# Substitutions in a nanobody against ribosomal protein eS4

The target was small ribosomal subunit protein eS4 from Nitrososphaerota.

Target sequence: MEERFTVDGITRKSLHHGVGLMDVIELQGVPEVYRLVPKDLTVLKPITINASEKTKKLLKVTKKVTIKGKKTQIGFHDGRNLISDAKVNVGDTCLVQVPETKILDVIKLEKGVQVIVTSGVNVGKTGKIAEIEGGTFVLPQRALVDIDDRQIEIPSDLVMAVGKDKPVIQIQ

Starting nanobody, numbered sequentially along the chain: QVQLQESGGGLVQAGGSLRLSCVASGRILGSYMDVWFRQAPGKERKFVAAIFRHFLFYAESVKGRFTISRDNAKNTVHLQMNSLKPEDTAVYYCHSVPQGSDDDYWGKGTQVTVSS

In silico complex, binder last:
Amino acid sequence: MEERFTVDGITRKSLHHGVGLMDVIELQGVPEVYRLVPKDLTVLKPITINASEKTKKLLKVTKKVTIKGKKTQIGFHDGRNLISDAKVNVGDTCLVQVPETKILDVIKLEKGVQVIVTSGVNVGKTGKIAEIEGGTFVLPQRALVDIDDRQIEIPSDLVMAVGKDKPVIQIQ
Amino acid sequence: QVQLQESGGGLVQAGGSLRLSCVASGRILGSYMDVWFRQAPGKERKFVAAIFRHFLFYAESVKGRFTISRDNAKNTVHLQMNSLKPEDTAVYYCHSVPQGSDDDYWGKGTQVTVSS
């Protein structure tokens, strides 16, 4: 067996390649398709997804820089970069088609969107943003998220927007 | 000269539990990917559960009932099988890909029979 698995539709044969949040995983000889989603403080878990979604991935924008020719390079949480004129800010989420990294939709990190908590004591929980509080010199930007029957204040870098009324792809 | 040997199979009543073990003979320190497959009489070999790095994967038919784990100190992979059903009856095979190896290894299988 030379080809063991795919990550985001790209076949891998050696495992110095990192795998992480929202990666789509297929294993040789295994018919199921998986997505890595938050489970607890230190661990992601694979969930089984419908094969129709194996080409779709959520990417959180982590950087945005102007490069030569006044083009914008967008950096994502999984380390990939994309030159695009898409109107995004750091903290927004892109729905992309993999392996080619084509932006299909943009989910702004804003009041009224659904998020999943990606780290911290509330990791793995989902909820709707009730309010975004701007960062200060001492405190980073924070989101007030309706989780269960209470509102919880969470640093914005610990959440990922996943959809408006509901997640745009399976994440649980 | 690495060989895998499964053990822990046998006959059990429906609803019962079994714990399979797969022990590597020779020096395999830390597997990269370990997989349990099963093959029922007259059927193709099917995926059951895998450890890939530190992630655990399960076939939908066993999710919530089976647990795969690895003990690297003993070069052993386990499959804890709970709430067994007659449809779990099969020969169970372990398959291991050691870290840093181009080769993979298969066990000879252990029979699991679940009676009604």
């Amino acid at each position: 067996m030379e080809e063991r698995f795919t990550v985001d539709g790209i076949t891998r044969k050696s495992l110095h390649h990192g795998v992480g949040l929202m990666d789509v995983i297929e294993l040789q000889g295994v018919p199921e398709v998986y997505r890595l989603v938050p489970k607890d403080l230190t661990v992601l878990k694979p969930i089984t997804i419908n094969a129709s979604e194996k080409t779709k991935k959520l990417l959180k924008v982590t950087k945005k820089v102007t490069i030569k020719g006044k083009k914008t390079q967008i950096g994502f949480h999984d380390g990939r970069n994309l030159i695009s004129d898409a109107k995004v800010n750091v903290g927004d989420t892109c729905l992309v088609q993999v392996p080619e990294t084509k932006i299909l939709d943009v989910i702004k990190l804003e009041k009224g969107v659904q998020v999943i908590v990606t780290s911290g004591v509330n990791v793995g929980k989902t909820g709707k943003i009730a309010e975004i509080e701007g960062g200060t010199f001492v405190l980073p930007q924070r989101a007030l998220v309706d989780i269960d029957d209470r509102q919880i204040e969470i640093p914005s870098d610990l959440v990922m927007a996943v959809g408006k009324d509901k997640p745009v792809i399976q994440i649980q | 000269q690495v060989q895998l040997q499964e053990s822990g199979g046998g006959l059990v009543q429906a609803g019962g539990s079994l714990r399979l073990s797969c022990v590597a003979s020779g020096r395999i320190l830390g597997s990269y990917m370990d997989v349990w497959f099963r093959q029922a009489p007259g059927k193709e070999r099917k995926f059951v559960a895998a450890i890939f790095r530190h992630f655990l994967f399960y076939a939908e038919s066993v999710k919530g009932r089976f647990t795969i784990s690895r003990d690297n100190a003993k070069n052993t992979v386990h499959l804890q099988m709970n709430s067994l059903k007659p449809e779990d009856t099969a020969v169970y095979y372990c398959h291991s890909v050691p870290q840093g190896s181009d080769d993979d290894y298969w066990g000879k299988g252990t029979q699991v029979t679940v009676s009604s």

Every structure and binding effect described here was predicted by computation, not measured.

Round 1. The substitution F57→I changed a residue in the binder's CDR2 that rested against target I25, L27, Y34 and P46. It was predicted to destabilize the complex, and the starting design remained the template, the best design so far. No reliable binding mode emerged, perhaps because isoleucine could not cover this hydrophobic patch as a flat ring did.

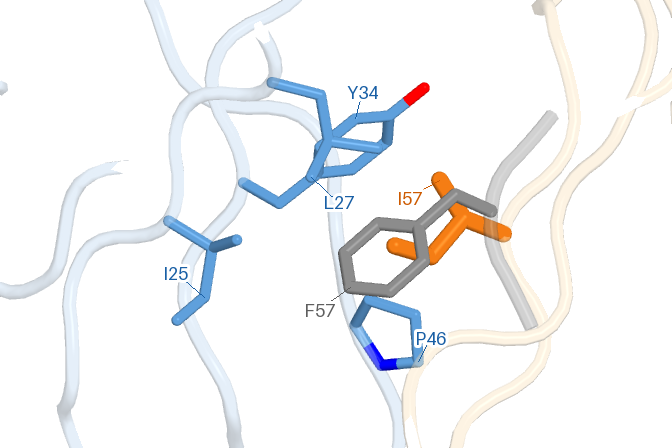
F57→I beside target I25, L27, Y34 and P46, with the old side chain gray, the new one orange and target residues blue. Only one of the repeated predictions is pictured each time, with dashes for its possible hydrogen bonds; a bond that most other predictions lack is treated as absent in the text.

Round 2. L56→P/F57→P replaced the same ring and its neighbor, which only grazed target P46. The pair ranked worse and could not be placed with confidence. Lost ring contacts or a proline-constrained backbone could each have been responsible.

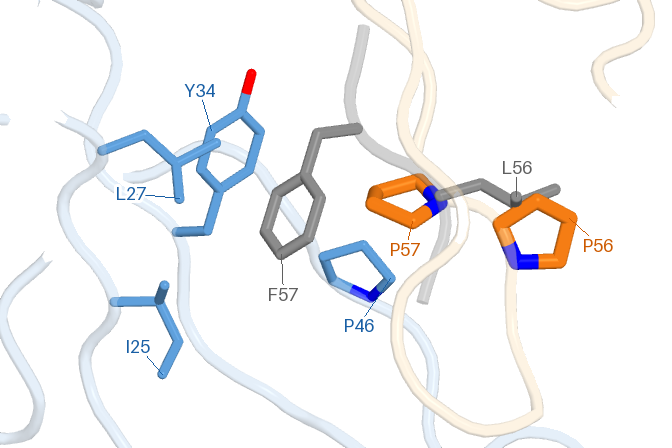
L56→P/F57→P with target I25, L27, Y34 and P46.

Round 3. F55→I/F57→W altered two CDR2 rings, including F55, which lay against target V19, L36, L44 and P46. The result was a predicted loss, with no dependable pose. Both replacements were hydrophobic, suggesting that shape also mattered, though their effects could not be separated.

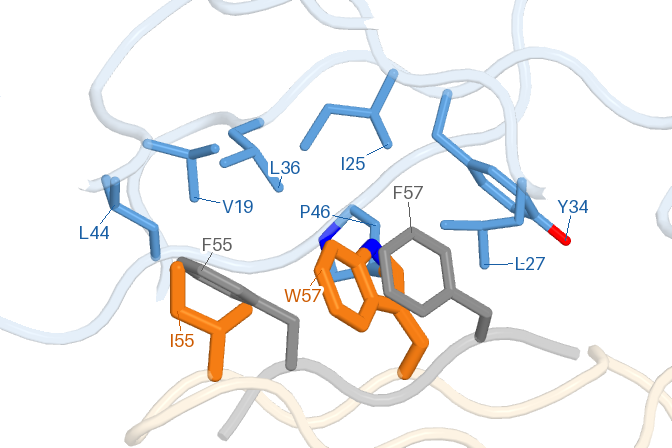
F55→I/F57→W with target V19, I25, L27, Y34, L36, L44 and P46.

Round 4. L56→E put an acid in place of the leucine that skimmed target P46. The modelled interface improved, and this became the template. Glutamate made equally little contact, and binder F52 lost its contact with target L27. The contacts did not explain the gain, although a charged side chain may have suited a position largely outside the interface.

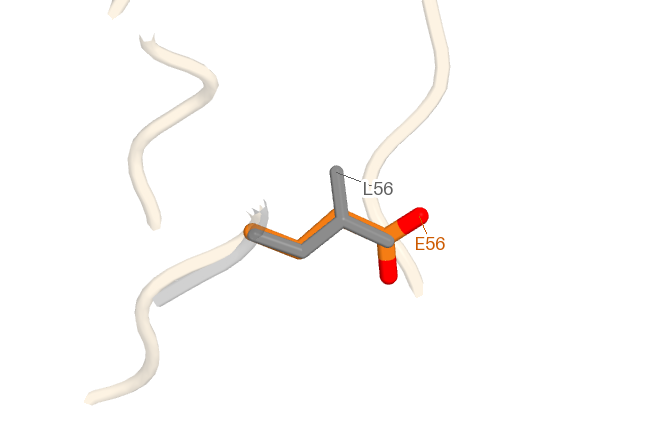
L56→E, with no target residue near enough to draw.

Round 5. Q99→I changed a CDR3 glutamine that lay against target L15. The predicted effect was negative, so Q99 stayed. Isoleucine contacted target S14, and the backbone of binder G100, S101 and D103 gained hydrogen bonds to target K13 or R4. However, binder Y32 lost target L15, and binder R53 lost its bond to the target H17 backbone. These losses may have outweighed the new bonds.

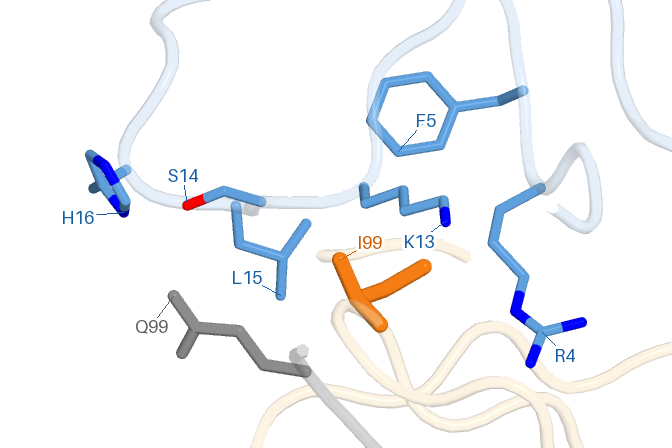
Q99→I with target R4, F5, K13, S14, L15 and H16.

Round 6. D104→E lengthened a CDR3 acid that touched target R4 and sat near the like-charged target E2. The ranking was essentially unchanged, and the template was retained. Glutamate formed a salt bridge with R4 and touched target M1; the cost of ordering a longer side chain may have offset these contacts.

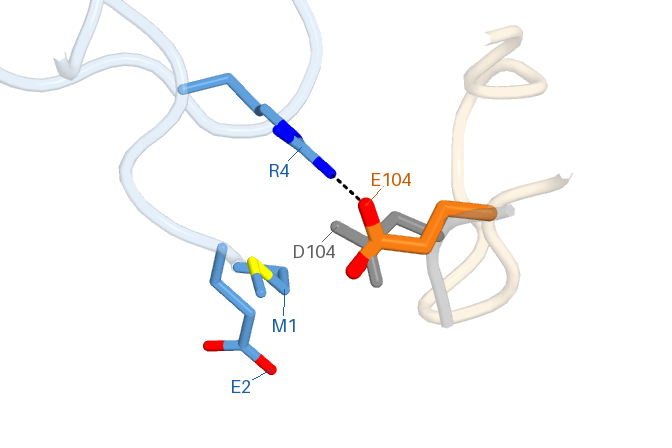
D104→E with target M1, E2 and R4.

Round 7. R53→D reversed the charge of a CDR2 residue hydrogen-bonded to the backbone of target L15 and H17. The predicted effect was neutral, so R53 stayed. Aspartate made no lasting target contact, suggesting that arginine's bonds brought little net benefit.

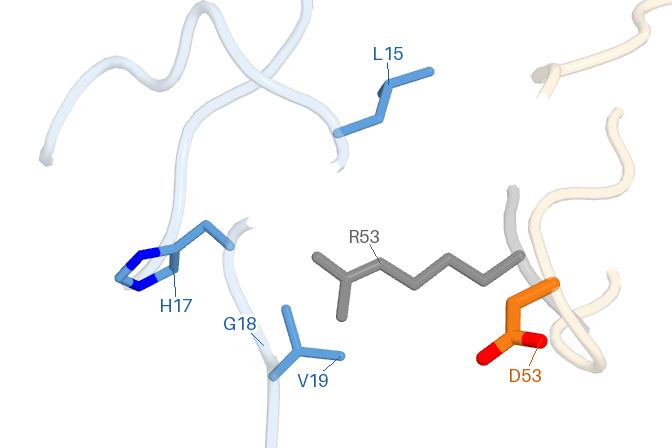
R53→D with target L15, H17, G18 and V19.

Round 8. E56→W placed a large aromatic group where the binder's glutamate brushed target P46. The modelled interface deteriorated sharply, and the substitution was dropped. No credible pose remained. A bulky hydrophobic ring may have disturbed the loop between interface residues 55 and 57.

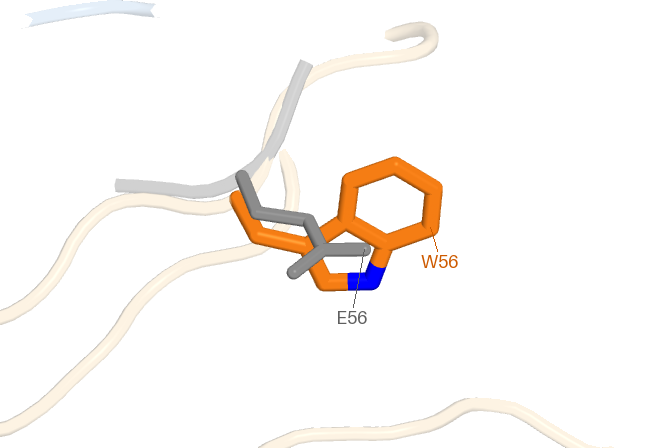
E56→W, with no target residue close enough to show.

Round 9. R53→Y/H95→T replaced the arginine bonded to the target L15 and H17 backbone, along with a CDR3 histidine that had no consistent target contact. The variant ranked worse and was set aside. Tyrosine leaned on L15 and bonded to its backbone but not to H17, while threonine stayed off the target. Binder E60 also lost a backbone hydrogen bond to target E32. Neither substitution could be blamed individually.

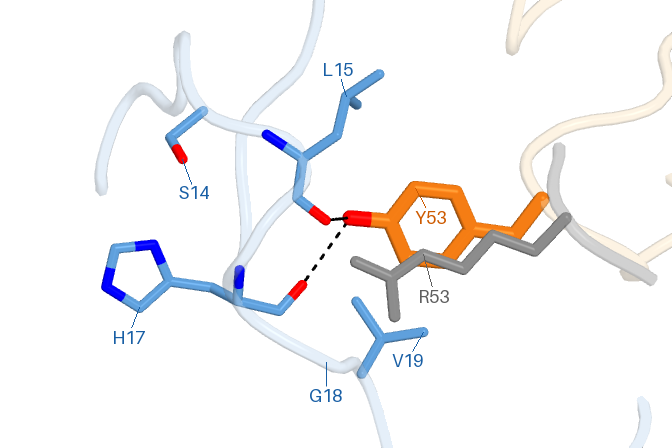
R53→Y, from R53→Y/H95→T, with target S14, L15, H17, G18 and V19.

Round 10. F55→S exchanged the binder ring lying on target V19, L36, L44 and P46 for a small polar group. A large predicted loss followed, leaving the template as it was. The variant had no trustworthy pose, probably because serine left that nonpolar patch uncovered.

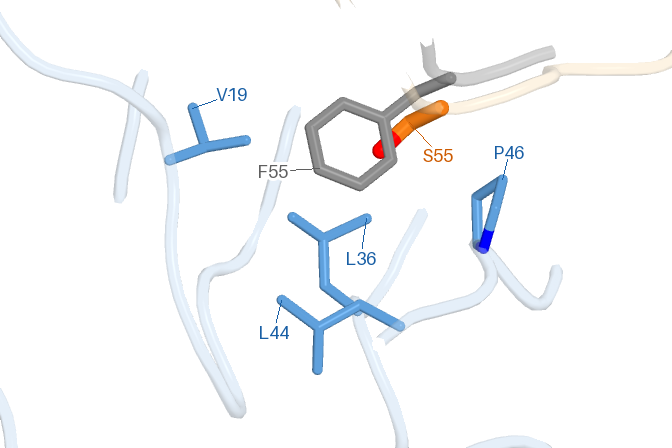
F55→S with target V19, L36, L44 and P46.

Round 11. F55→L/V97→M changed that same ring and a CDR3 valine touching target R4. The pair was predicted to stabilize the complex and was carried forward. Leucine kept target L36, L44 and P46 but not V19, and methionine still touched R4. Binder S101 gained a backbone hydrogen bond to R4, while binder Y32 lost target L15 and binder R53 lost its bond to target H17. A better fit at either position was plausible, but neither substitution was tested alone.

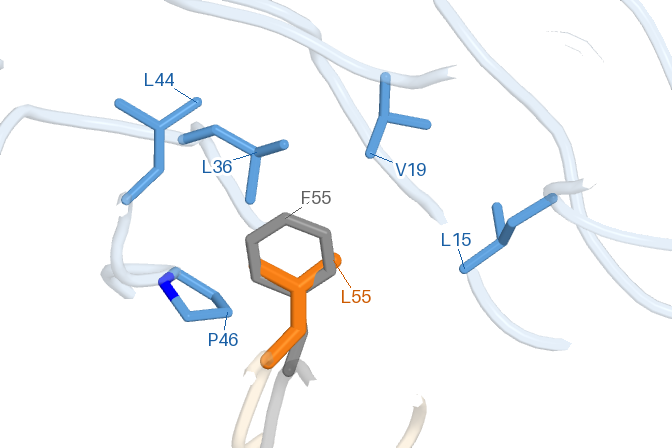
F55→L, from F55→L/V97→M, with target L15, V19, L36, L44 and P46.

Round 12. L55→Y restored a ring where the binder's leucine met target L36, L44 and P46. It ranked far worse, so leucine stayed. Tyrosine kept those contacts and reached target V19, and binder F52 gained contact with target F5. Since phenylalanine had been accommodated here, the likely problem was tyrosine's hydroxyl, which is costly to bury among nonpolar groups.

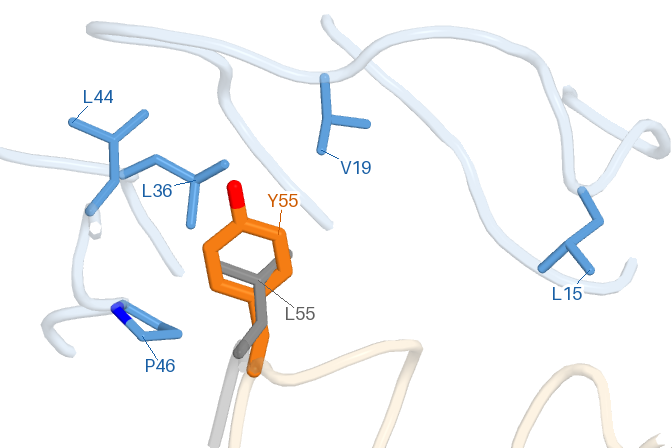
L55→Y with target L15, V19, L36, L44 and P46.

Round 13. Q99→I was applied to the updated template, where the glutamine contacted target S14 and H16. It was predicted to destabilize the complex and was not kept. Isoleucine only grazed target F5 and L15, suggesting that a branched nonpolar side chain fitted poorly along this largely polar target loop.

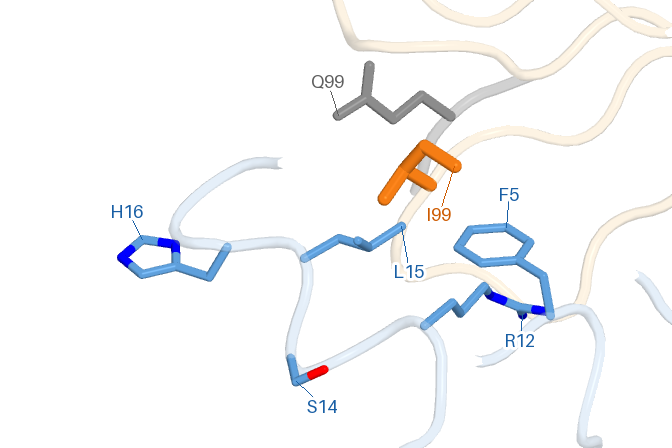
Q99→I with target F5, R12, S14, L15 and H16.

Round 14. R53→D replaced a binder arginine that by now had no persistent target contact. There was a predicted gain, and the variant became the template. Aspartate also stayed off the target, but S31 in the binder's CDR1 now touched and hydrogen-bonded to target H16. The benefit was probably indirect. Unlike in round 7, the substitution had no arginine bonds to sacrifice, which may explain the difference.

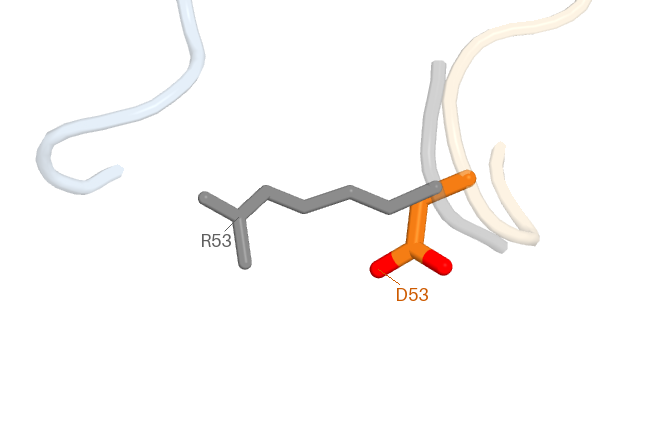
R53→D, with no target residue within drawing range.

Round 15. S101→T added a methyl group to a CDR3 residue whose backbone hydrogen-bonded to target R4. The variant ranked about level with the template and was not adopted. The bond survived, as expected for a main-chain interaction, although binder S31 no longer nestled against target H16.

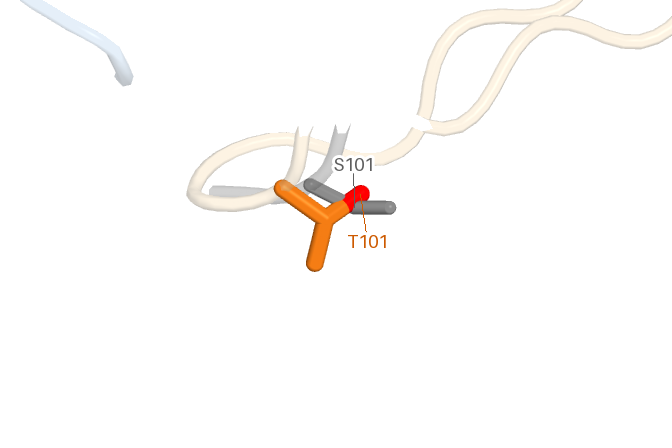
S101→T, with no target residue near enough to appear.

Round 16. Q99→I removed a binder glutamine that now touched target S14 and hydrogen-bonded to the target L15 backbone. The predicted effect was strongly negative, and Q99 was retained. No convincing pose was found. Isoleucine's side chain cannot form hydrogen bonds, which may explain why it fared worse here than in earlier templates.

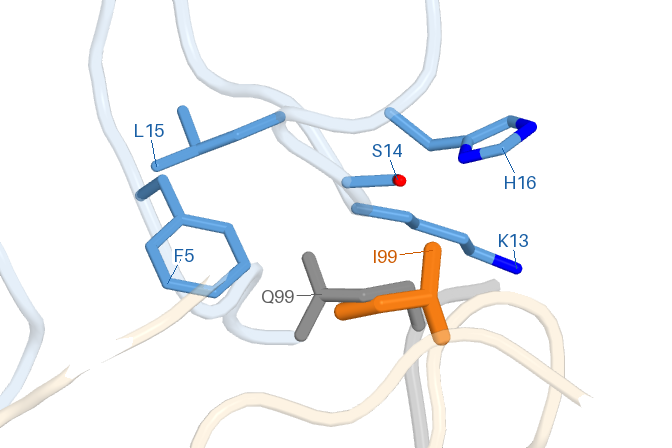
Q99→I laid onto the template's pose, with target F5, K13, S14, L15 and H16.

Round 17. E56→Y/Y58→N changed two CDR2 residues, one skimming target P46 and the other bonded through its backbone to target Y34. The modelled interface deteriorated greatly, and the pair was discarded. Both contacts persisted, but binder S31 lost its interactions with target H16, and binder L55 lost target P46. A ring at 56 may again have unsettled the loop, though removing the ring at 58 could also have contributed.

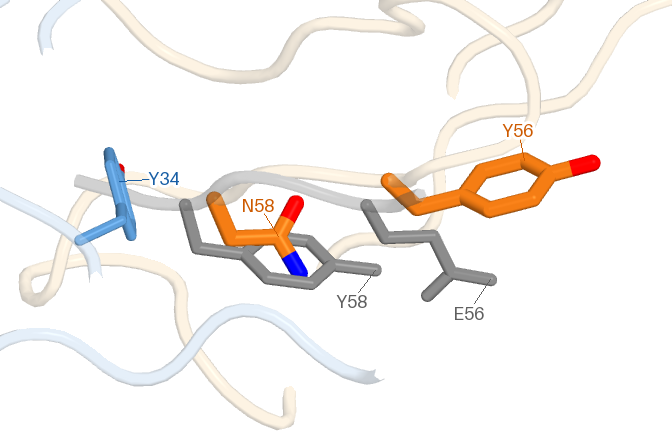
E56→Y/Y58→N with target Y34.

The best design was the template from round 14, carrying R53→D/F55→L/L56→E/V97→M. It ranked far better than the starting nanobody, and its interface was predicted with confidence.

Final sequence: QVQLQESGGGLVQAGGSLRLSCVASGRILGSYMDVWFRQAPGKERKFVAAIFDHLEFYAESVKGRFTISRDNAKNTVHLQMNSLKPEDTAVYYCHSMPQGSDDDYWGKGTQVTVSS

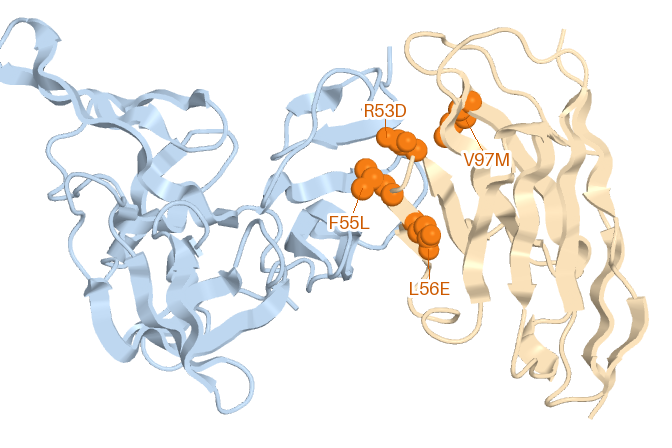
The whole final complex, with the target pale blue, the binder pale orange and side chains that differ from the start as orange spheres.

Against this target, the predictions favored hydrophobic CDR2 side chains of the appropriate shape: phenylalanine at 57 on target I25, L27, Y34 and P46, and leucine at 55 beside P46, introduced together with methionine at 97 against target R4. They also favored glutamine at 99 along target S14 and L15, and acids at 53 and 56, which made little or no direct contact.

In the final model, target R4 formed a salt bridge with binder D104 and hydrogen bonds with the backbone of binder S101 and D103; glutamate at 104 and threonine at 101 were each tolerated. Binder S31 and F52 met target H16, binder Y58 bonded through its backbone to target Y34, and framework F47 and E60 reached target V30, E32 and T48, though none of these binder residues was varied alone.

The predictions argued against serine or tyrosine at 55, bulky rings at 56, replacing the phenylalanine at 57, and isoleucine at 99, even where such changes added contacts.